# Reading a minibinder interface, substitution by substitution

The target is an Activator of Hsp90 ATPase homologue 1/2-like C-terminal domain-containing protein from the Bacteroidota/Chlorobiota group.

Target sequence: MKKLFALTFLLASTLAAQSQNLKNTSYQNQSGEKVLRFECMLPISITEAWKLFTTDEKLKKWIAPLAHIELKSGGYILTNYDKSKSLSDSSSIKLPITSFIDNELLVLKVILNDNFVKAVRDSDKNLQEVIQFIKVGDKQTKIVSSMIGWGTGPDWDKTYTFFVKGNEWTYKELIKNYKN

Starting minibinder, 93 residues: SREELEEKAEEILDDMEELLKKLEHGDMSIKELESLEERMEELWEMFKSLPRPSGGPSDDDNIGIYFMLFQMMYFQFEKRLKKLKKRPKKKKK

Structure prediction before any mutation:
């Protein structure tokens, strides 16, 4: 009986891990605050996974047609979906780098631009994205993206839904670059 | 109303999401790809016809965040479409 339960549990765990390269693992933390989380498995080294977030060339292949990073204290990422604009345009998304540990951790403040409703922009205190890089093997890396610092209310709920869809499609695009 | 406007924007984005999913299959003729491209352009025009669809400040509705989702999906659609159109075609003699 114990052997059958252990085998069934092991098979279910193994099949779930093998069947999905992108998982939504969002949850509420101990304080009841929402954590929007995606886990992405890539068949690359941790150094290569790091470069996907830390070089202009790689960012432009998956996140947005216009992208720039300054990886340093006081640095930032700039993106714009509109290739007819410049990164200095007010429609660009600016993501200050609040901390990083090479090949392990990248923490970004999310600045809400004019496309977000005023109620959300004015009440935003700490919306941020925490990106972890976890070595699974020599050519297998897990990227964990956690967004935290959400406000409350109907407009924040719409903003959360926006980031759920946006992050899902963005990480799908990243994963597709590694399919034949 | 604000709710009606946002619901219509969501419907347009749902249709765009379906188009992106169709491109994931990858076995389409050039004619089929051009049909999807025409449909995507129609969805863009429908979105632009909504009040305040130009991506301006969004003080009291969520059209601005739907506009950003449209731009992101359109970027991915164009990228995938260009890749699929570069596949070898049937040879002509």
């Amino acid at each position: 009986m114990k052997k059958l339960f252990a085998l069934t549990f092991l098979l279910a765990s193994t099949l779930a891990a093998q069947s999905q390269n992108l998982k939504n693992t969002s949850y509420q933390n101990q304080s009841g605050e929402k954590v929007l989380r995606f886990e992405c498995m890539l068949p690359i080294s941790i150094t290569e996974a790091w470069k996907l977030f830390t070089t202009d060339e790689k960012l432009k292949k998956w996140i947005a047609p216009l992208a720039h990073i300054e990886l340093k204290s006081g640095g930032y990422i700039l993106t714009n979906y509109d290739k007819s604009k410049s990164l200095s345009d007010s429609s660009s998304i600016k993501l200050p780098i609040t901390s990083f540990i090479d090949n392990e951790l990248l923490v970004l403040k999310v600045i809400l631009n004019d496309n977000f409703v005023k109620a959300v922009r004015d009440s935003d205190k700490n919306l941020q994205e925490v990106i972890q890089f976890i070595k699974v093997g020599d050519k297998q890396t897990k990227i964990v993206s956690s967004m935290i610092g959400w406000g409350t209310g109907p407009d924040w709920d719409k903003t959360y839904t926006f980031f759920v869809k946006g992050n899902e499609w963005t990480y799908k695009e990243l994963i597709k670059n590694y399919k034949n | 109303s604000r709710e009606e406007l946002e619901e219509k924007a969501e419907e347009i984005l749902d249709d765009m999401e379906e188009l992106l999913k169709k491109l994931e299959h990858g076995d389409m003729s050039i004619k089929e790809l051009e049909s999807l491209e025409e449909r995507m352009e129609e969805l863009w025009e429908m979105f632009k016809s909504l009040p305040r669809p130009s991506g301006g400040p969004s003080d009291d509705d969520n059209i601005g965040i739907y506009f950003m989702l449209f731009q992101m999906m359109y970027f991915q659609f164009e990228k995938r479409l260009k890749k699929l159109k570069k596949r070898p075609k049937k040879k002509k003699k």

The site includes a target helix bearing aromatic Phe162 and Trp169 among charged residues such as Lys158, Lys165 and Glu173. Nearby lie the target's Lys61–Pro65 stretch, Tyr81 and a loop around Asn115. The binder meets them with its first and third helices and the loop preceding the third.

All structures and outcomes here come from computation, with nothing measured at the bench. Each variant is built on, and compared with, the working design, meaning the best so far.

## D60L + G64Q + K79Q

Q: Binder Asp60 and Gly64 graze target Val117 and Asn115, respectively. Binder Lys79 hydrogen-bonds to the backbone of target Lys61 and forms a salt bridge with Glu173. Would predicted binding suffer with D60L + G64Q + K79Q?

A: Yes, severely. Binder Leu60 finds no steady partner, Gln64 hydrogen-bonds to the target's Asn115 backbone, and Gln79 keeps the backbone bond but loses the salt bridge. The binder shifts, and salt bridges from its first helix break. Lost charge pairing or added bulk at position 64 could be responsible.

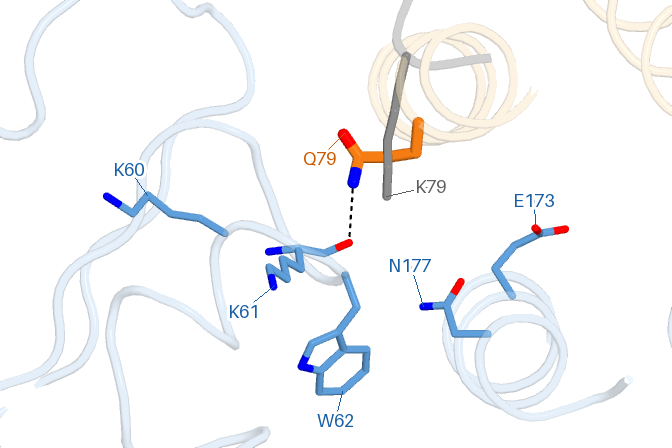
K79Q near target Lys61 and Glu173, with the old side chain gray, the new one orange and target residues blue. Here and below, any dashes link polar atoms that lie close in one sampled model; the discussion ignores those that don't recur across predictions.

## K21F + S58N + G64Q

Q: Binder Lys21 rests on target Trp169, Ser58 meets the target's Asp114 backbone and Asn115, and Gly64 grazes Asn115. How does K21F + S58N + G64Q fare in the prediction?

A: Far worse. Binder Phe21 has no steady contact, Asn58 only brushes target Lys118, and Gln64 lies against target Asn115. Salt bridges to target Arg121 and Glu173 vanish. G64Q appears in both setbacks, suggesting limited room there, but it is not tested alone.

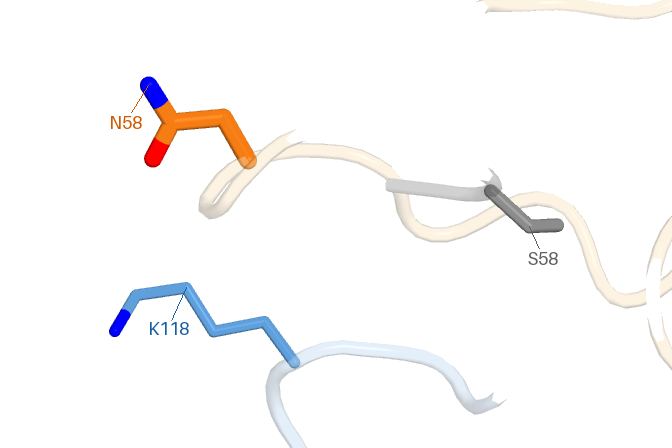
S58N near target Lys118, with the old binder laid onto the new pose.

## E6Y

Q: Binder Glu6, in the first helix, forms a salt bridge with target Lys158. In which direction does E6Y push predicted binding?

A: Downward. Tyrosine finds no steady contact, and binder Arg2 also loses its bridge to target Asp155. Charge pairing probably anchors this end of the helix in a way a neutral ring cannot.

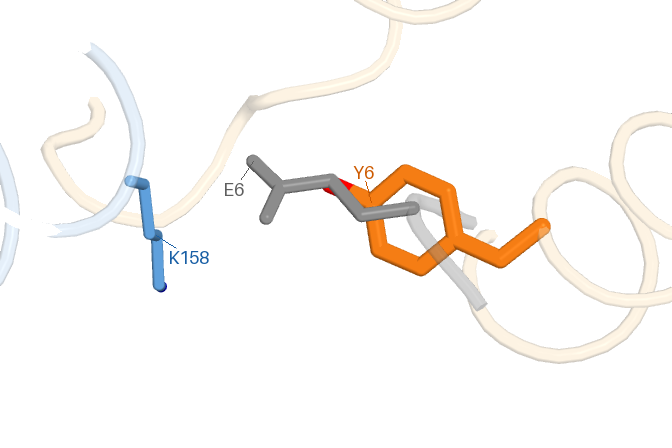
E6Y beside target Lys158.

## D61N

Q: Binder Asp61, in the loop, just brushes target Val117. Would D61N likely compromise the binder's hold?

A: Unlikely; the predicted hold stays about the same. Asparagine makes the same glancing contact, so the charge seems dispensable. The starting design remains the working design.

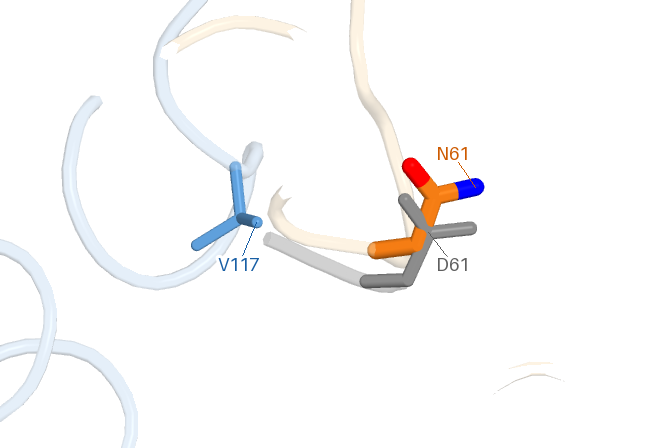
D61N beside target Val117.

## F75W

Q: Binder Phe75, in the third helix, sits against target Ala64 and Pro65. Would you expect F75W to help the binder engage?

A: Yes, it is predicted to help. Tryptophan keeps those contacts and extends to target Trp62 and Ile63. Its larger ring probably covers this mostly nonpolar patch more fully. F75W enters the working design.

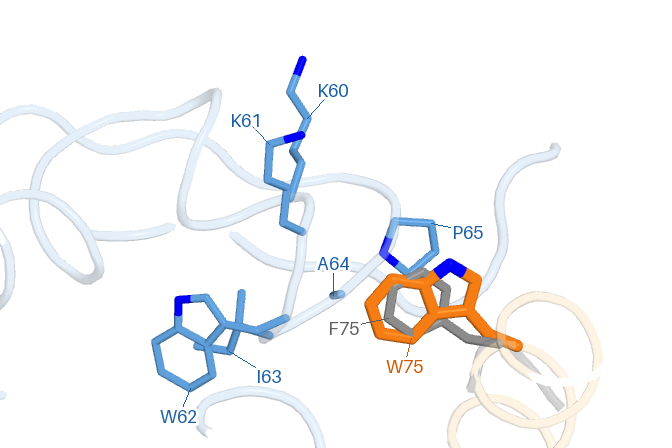
F75W against the target stretch from Lys60 to Pro65.

## R80D

Q: Binder Arg80 pairs with target Glu173 but lies near the like-charged Lys176. How would you characterise the computed outcome of R80D?

A: Essentially unchanged binding. Aspartate pairs with target Lys176 and now lies near the like-charged Glu173. Attraction and repulsion apparently just trade places, and R80D is not kept.

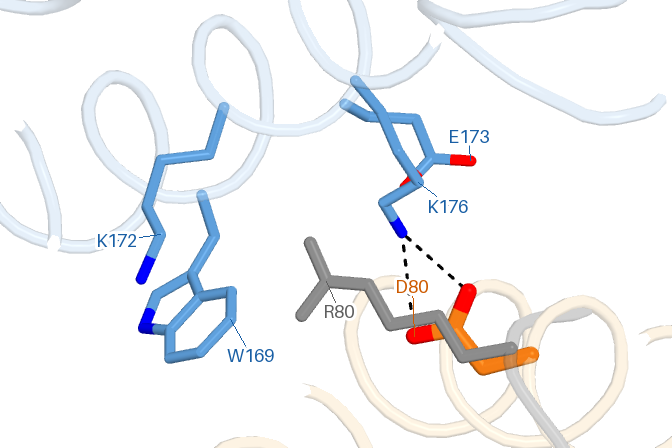
R80D near target Glu173 and Lys176.

## E24F + P57K + M68L

Q: Binder Glu24 touches target Trp169 and bridges to Lys172, while Pro57 rests on target Asp114. Binder Met68 contacts target Tyr81, Asn115, Phe116 and Phe162. Would predicted binding suffer with E24F + P57K + M68L?

A: No, it would hold steady. Binder Phe24 still touches target Trp169, Lys57 still meets target Asp114, and Leu68 gives up only target Tyr81. The preserved packing may explain why losing the salt bridge is tolerated.

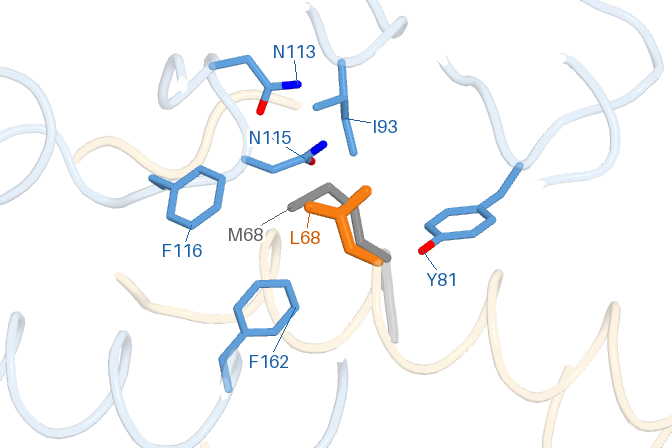
M68L among target Tyr81, Asn115, Phe116 and Phe162.

## E10A + E24D + Q71L

Q: In the working design, binder Glu10 only skims target Lys158, Glu24 meets target Trp169 and Lys172, and Gln71 leans on target Tyr81. How does E10A + E24D + Q71L fare in the prediction?

A: About equally. Binder Ala10 makes no steady contact, Asp24 pairs with target Lys176, and Leu71 stays on target Tyr81. A marginal contact goes and others find substitutes, which plausibly evens out.

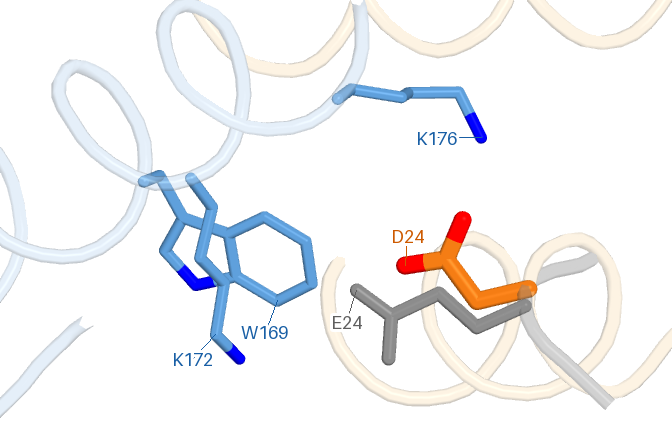
E24D near target Trp169, Lys172 and Lys176.

## E24D

Q: Binder Glu24 lies against target Trp169 and pairs with Lys172. In which direction does E24D alone push predicted binding?

A: Nowhere; it stays put. The shorter acid leaves both partners and pairs with target Lys176. Either lysine seems to serve. The working design still carries only F75W.

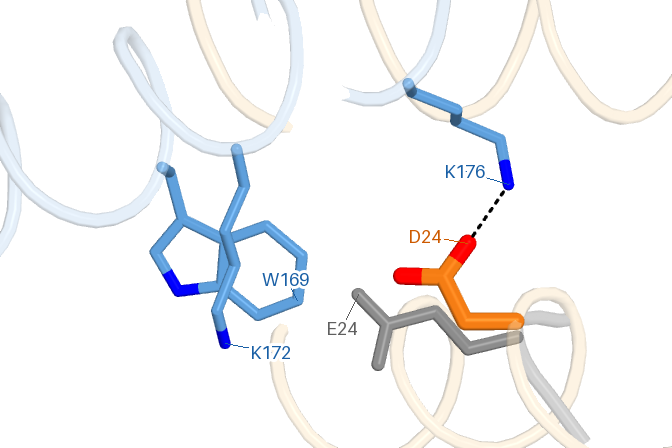
E24D on its own, with target Trp169, Lys172 and Lys176.

## E10H + E17K + L69I

Q: Binder Glu10 skims target Lys158. Binder Glu17, close to target Glu168, bridges to Lys165 and hydrogen-bonds to Trp169. Binder Leu69 touches target Phe162 and Lys165. Would E10H + E17K + L69I likely compromise the hold?

A: Yes, the predicted hold weakens greatly. Binder His10 and Lys17 have no steady contacts, and Ile69 keeps only target Phe162. Binder Lys21 and Glu24 also leave target Trp169. Reversing the charge opposite target Lys165 is a plausible cause, though the three substitutions cannot be separated.

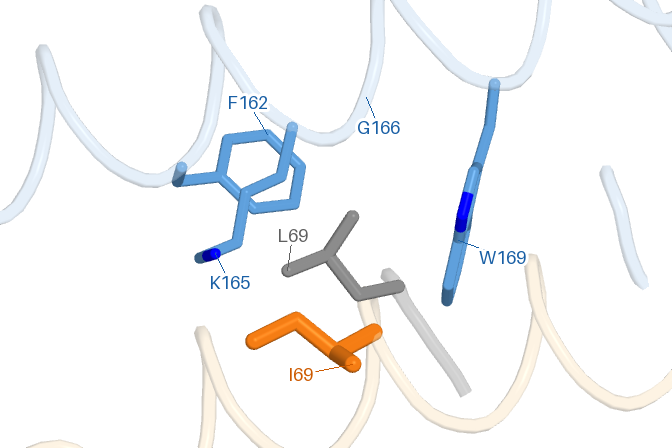
L69I near target Phe162 and Lys165.

## D59A + I65M + R80E

Q: Binder Asp59 contacts target Lys118 and bridges to Arg121. Binder Ile65 shares a backbone bond with target Asn115 and touches Phe116 and Phe162. Binder Arg80 pairs with target Glu173, near Lys176. Would you expect D59A + I65M + R80E to aid engagement?

A: Yes, it is predicted to help, and all three join the working design. Binder Ala59 loses the salt bridge but keeps a backbone bond to target Lys118. Binder Met65 adds contacts with target Lys158 and Thr159, and Glu80 pairs with target Lys176. The backbones of binder Gly56 and Pro57 gain bonds to target Asp114 and Arg121, respectively. Fuller packing and a resettled loop may both contribute, but no substitution can be credited alone.

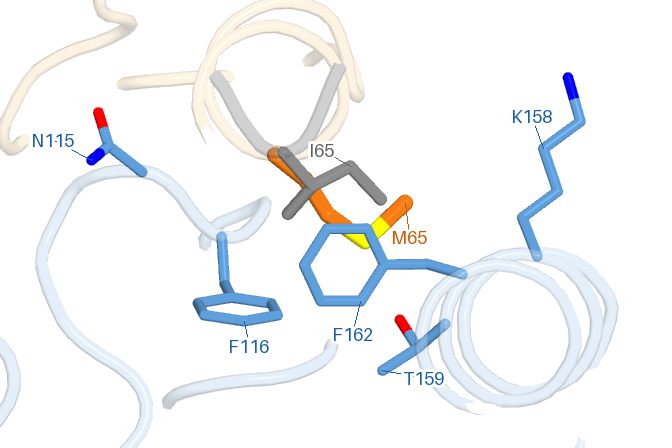
I65M among target Asn115, Phe116, Lys158, Thr159 and Phe162.

## M68L

Q: Binder Met68 now nestles among target Ile93, Asn115, Phe116 and Phe162. How would you characterise the computed outcome of M68L?

A: Little changed. Leucine reaches the same residues, so this pocket appears to accept either nonpolar side chain. Met68 stays in the binder.

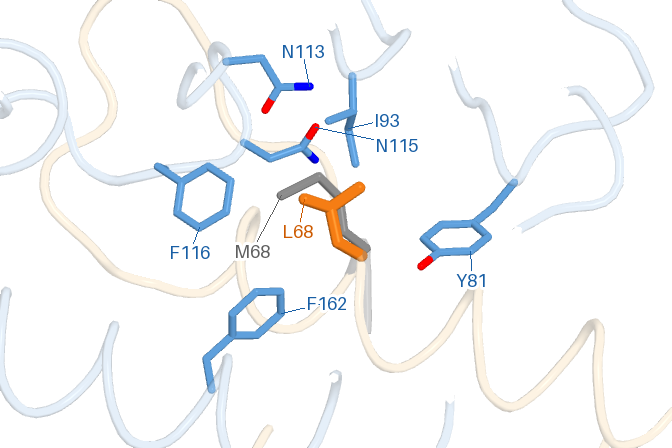
M68L among target Ile93, Asn115, Phe116 and Phe162.

## K31E

Q: Binder Lys31, in the second helix, has no steady contact with the target. Would predicted binding suffer with K31E?

A: No, it would stay level. Glutamate makes no steady contact either, probably because the position lies outside the interface. The binder loop loses contacts with target Asp114, at no evident cost.

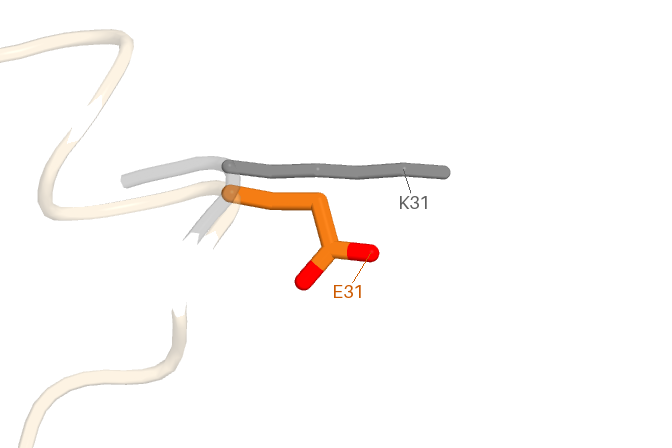
K31E, with no target residue close enough to be drawn.

## Q76L

Q: Binder Gln76 touches target Trp169 and Glu173 and hydrogen-bonds to the Trp169 backbone. How does Q76L fare in the prediction?

A: Much like the working design. Leucine touches both residues but cannot form the hydrogen bond. That bond may add little, or nonpolar contact may compensate.

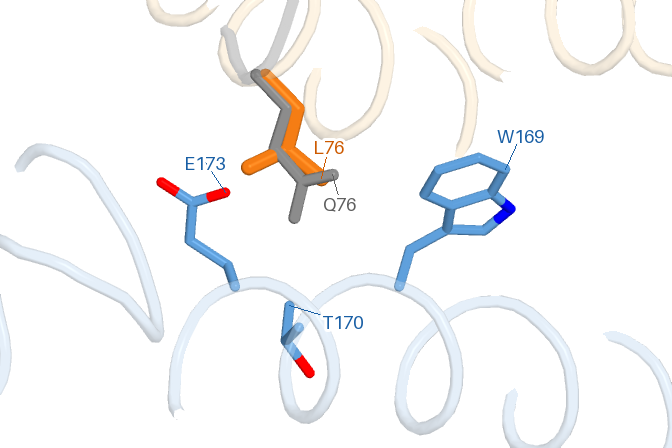
Q76L near target Trp169, Thr170 and Glu173.

## K83Y

Q: Binder Lys83, late in the third helix, grazes target Lys176. In which direction does K83Y push predicted binding?

A: Neither way. Tyrosine finds no steady partner, so this position seems too peripheral to matter much.

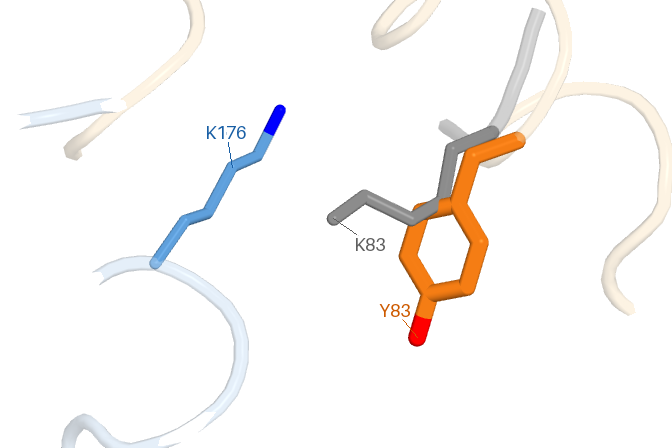
K83Y near target Lys176.

## E17D + E24M + D61L

Q: Binder Glu17 engages target Lys165 and Trp169, Glu24 meets target Trp169 and Lys172, and Asp61 brushes target Val117. Would E17D + E24M + D61L likely compromise the hold?

A: Yes, the predicted hold weakens. Binder Asp17 keeps the salt bridge and hydrogen bond but no longer nestles against target Lys165. Binder Met24 touches target Trp169 and Lys176 without a salt bridge, and Leu61 still grazes target Val117. Elsewhere, binder Glu10 loses its bridge to target Lys158, and Gly56 and Pro57 lose their backbone bonds. The contacts do not single out a cause.

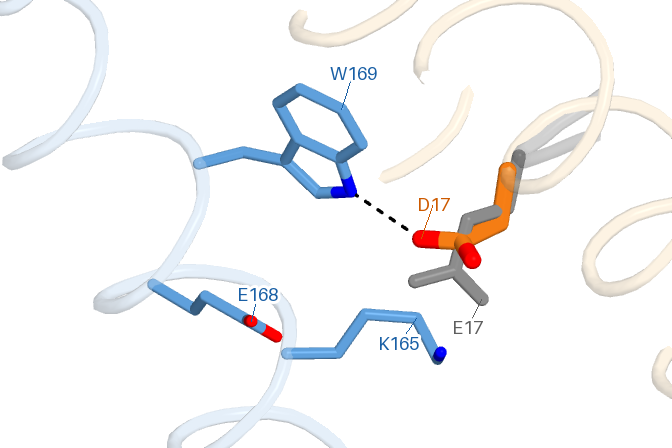
E17D near target Lys165, Glu168 and Trp169.

## E24F + M68L + M72I

Q: Binder Glu24 meets target Trp169 and Lys172, Met68 sits in the pocket by target Phe116 and Phe162, and Met72 spans target Tyr81 and Trp169. Would you expect E24F + M68L + M72I to aid engagement?

A: No, predicted engagement seems unaffected. Binder Phe24 touches target Trp169 and Lys176, Leu68 trades target Asn115 for Tyr81, and Ile72 keeps only target Tyr81. Packing appears redistributed without net gain, and the variant is not kept.

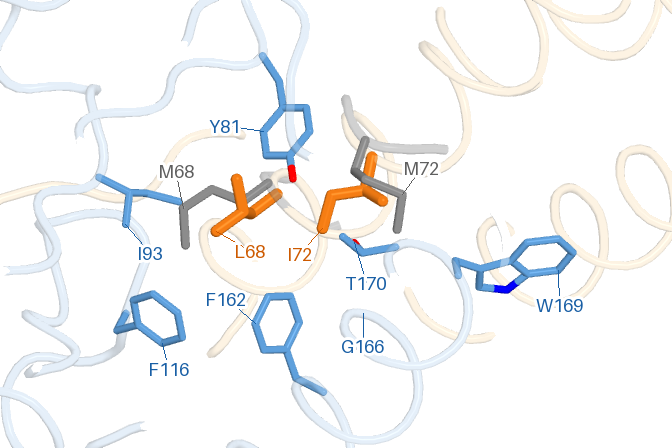
M68L and M72I near target Tyr81, Phe116, Phe162 and Trp169.

## The resulting design

The best design carries D59A + I65M + F75W + R80E. It is predicted to bind far better than the starting design, with a confidently modelled interface.

Final sequence: SREELEEKAEEILDDMEELLKKLEHGDMSIKELESLEERMEELWEMFKSLPRPSGGPSADDNIGMYFMLFQMMYWQFEKELKKLKKRPKKKKK

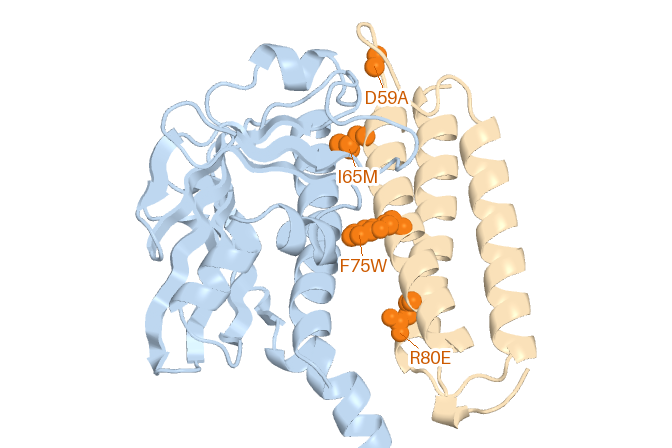
The whole final complex, with the target pale blue, the binder pale orange and side chains that differ from the start as orange spheres.

## What this target wants

The predictions favor a largely nonpolar face on the binder's third helix. The clearest preference is tryptophan at position 75, covering target Trp62 through Pro65. Binder Met65, methionine or leucine at 68, and Leu69 gather around target Phe162, while Met72 and glutamine or leucine at 76 meet target Trp169.

Around this core, the predictions favor complementary charges: binder Glu6 opposite target Lys158 and, on less direct evidence, Glu17 opposite target Lys165 and Lys79 opposite target Glu173. The best design also has Glu80 facing target Lys176 and a loop held largely through backbone hydrogen bonds. Binder positions 24, 31 and 83 appear tolerant.

The predictions argue against replacing the acid at binder position 6 with a neutral ring. They also suggest caution with glutamine in place of Gly64, and with reversing or shortening Glu17, although those substitutions appear only in combinations.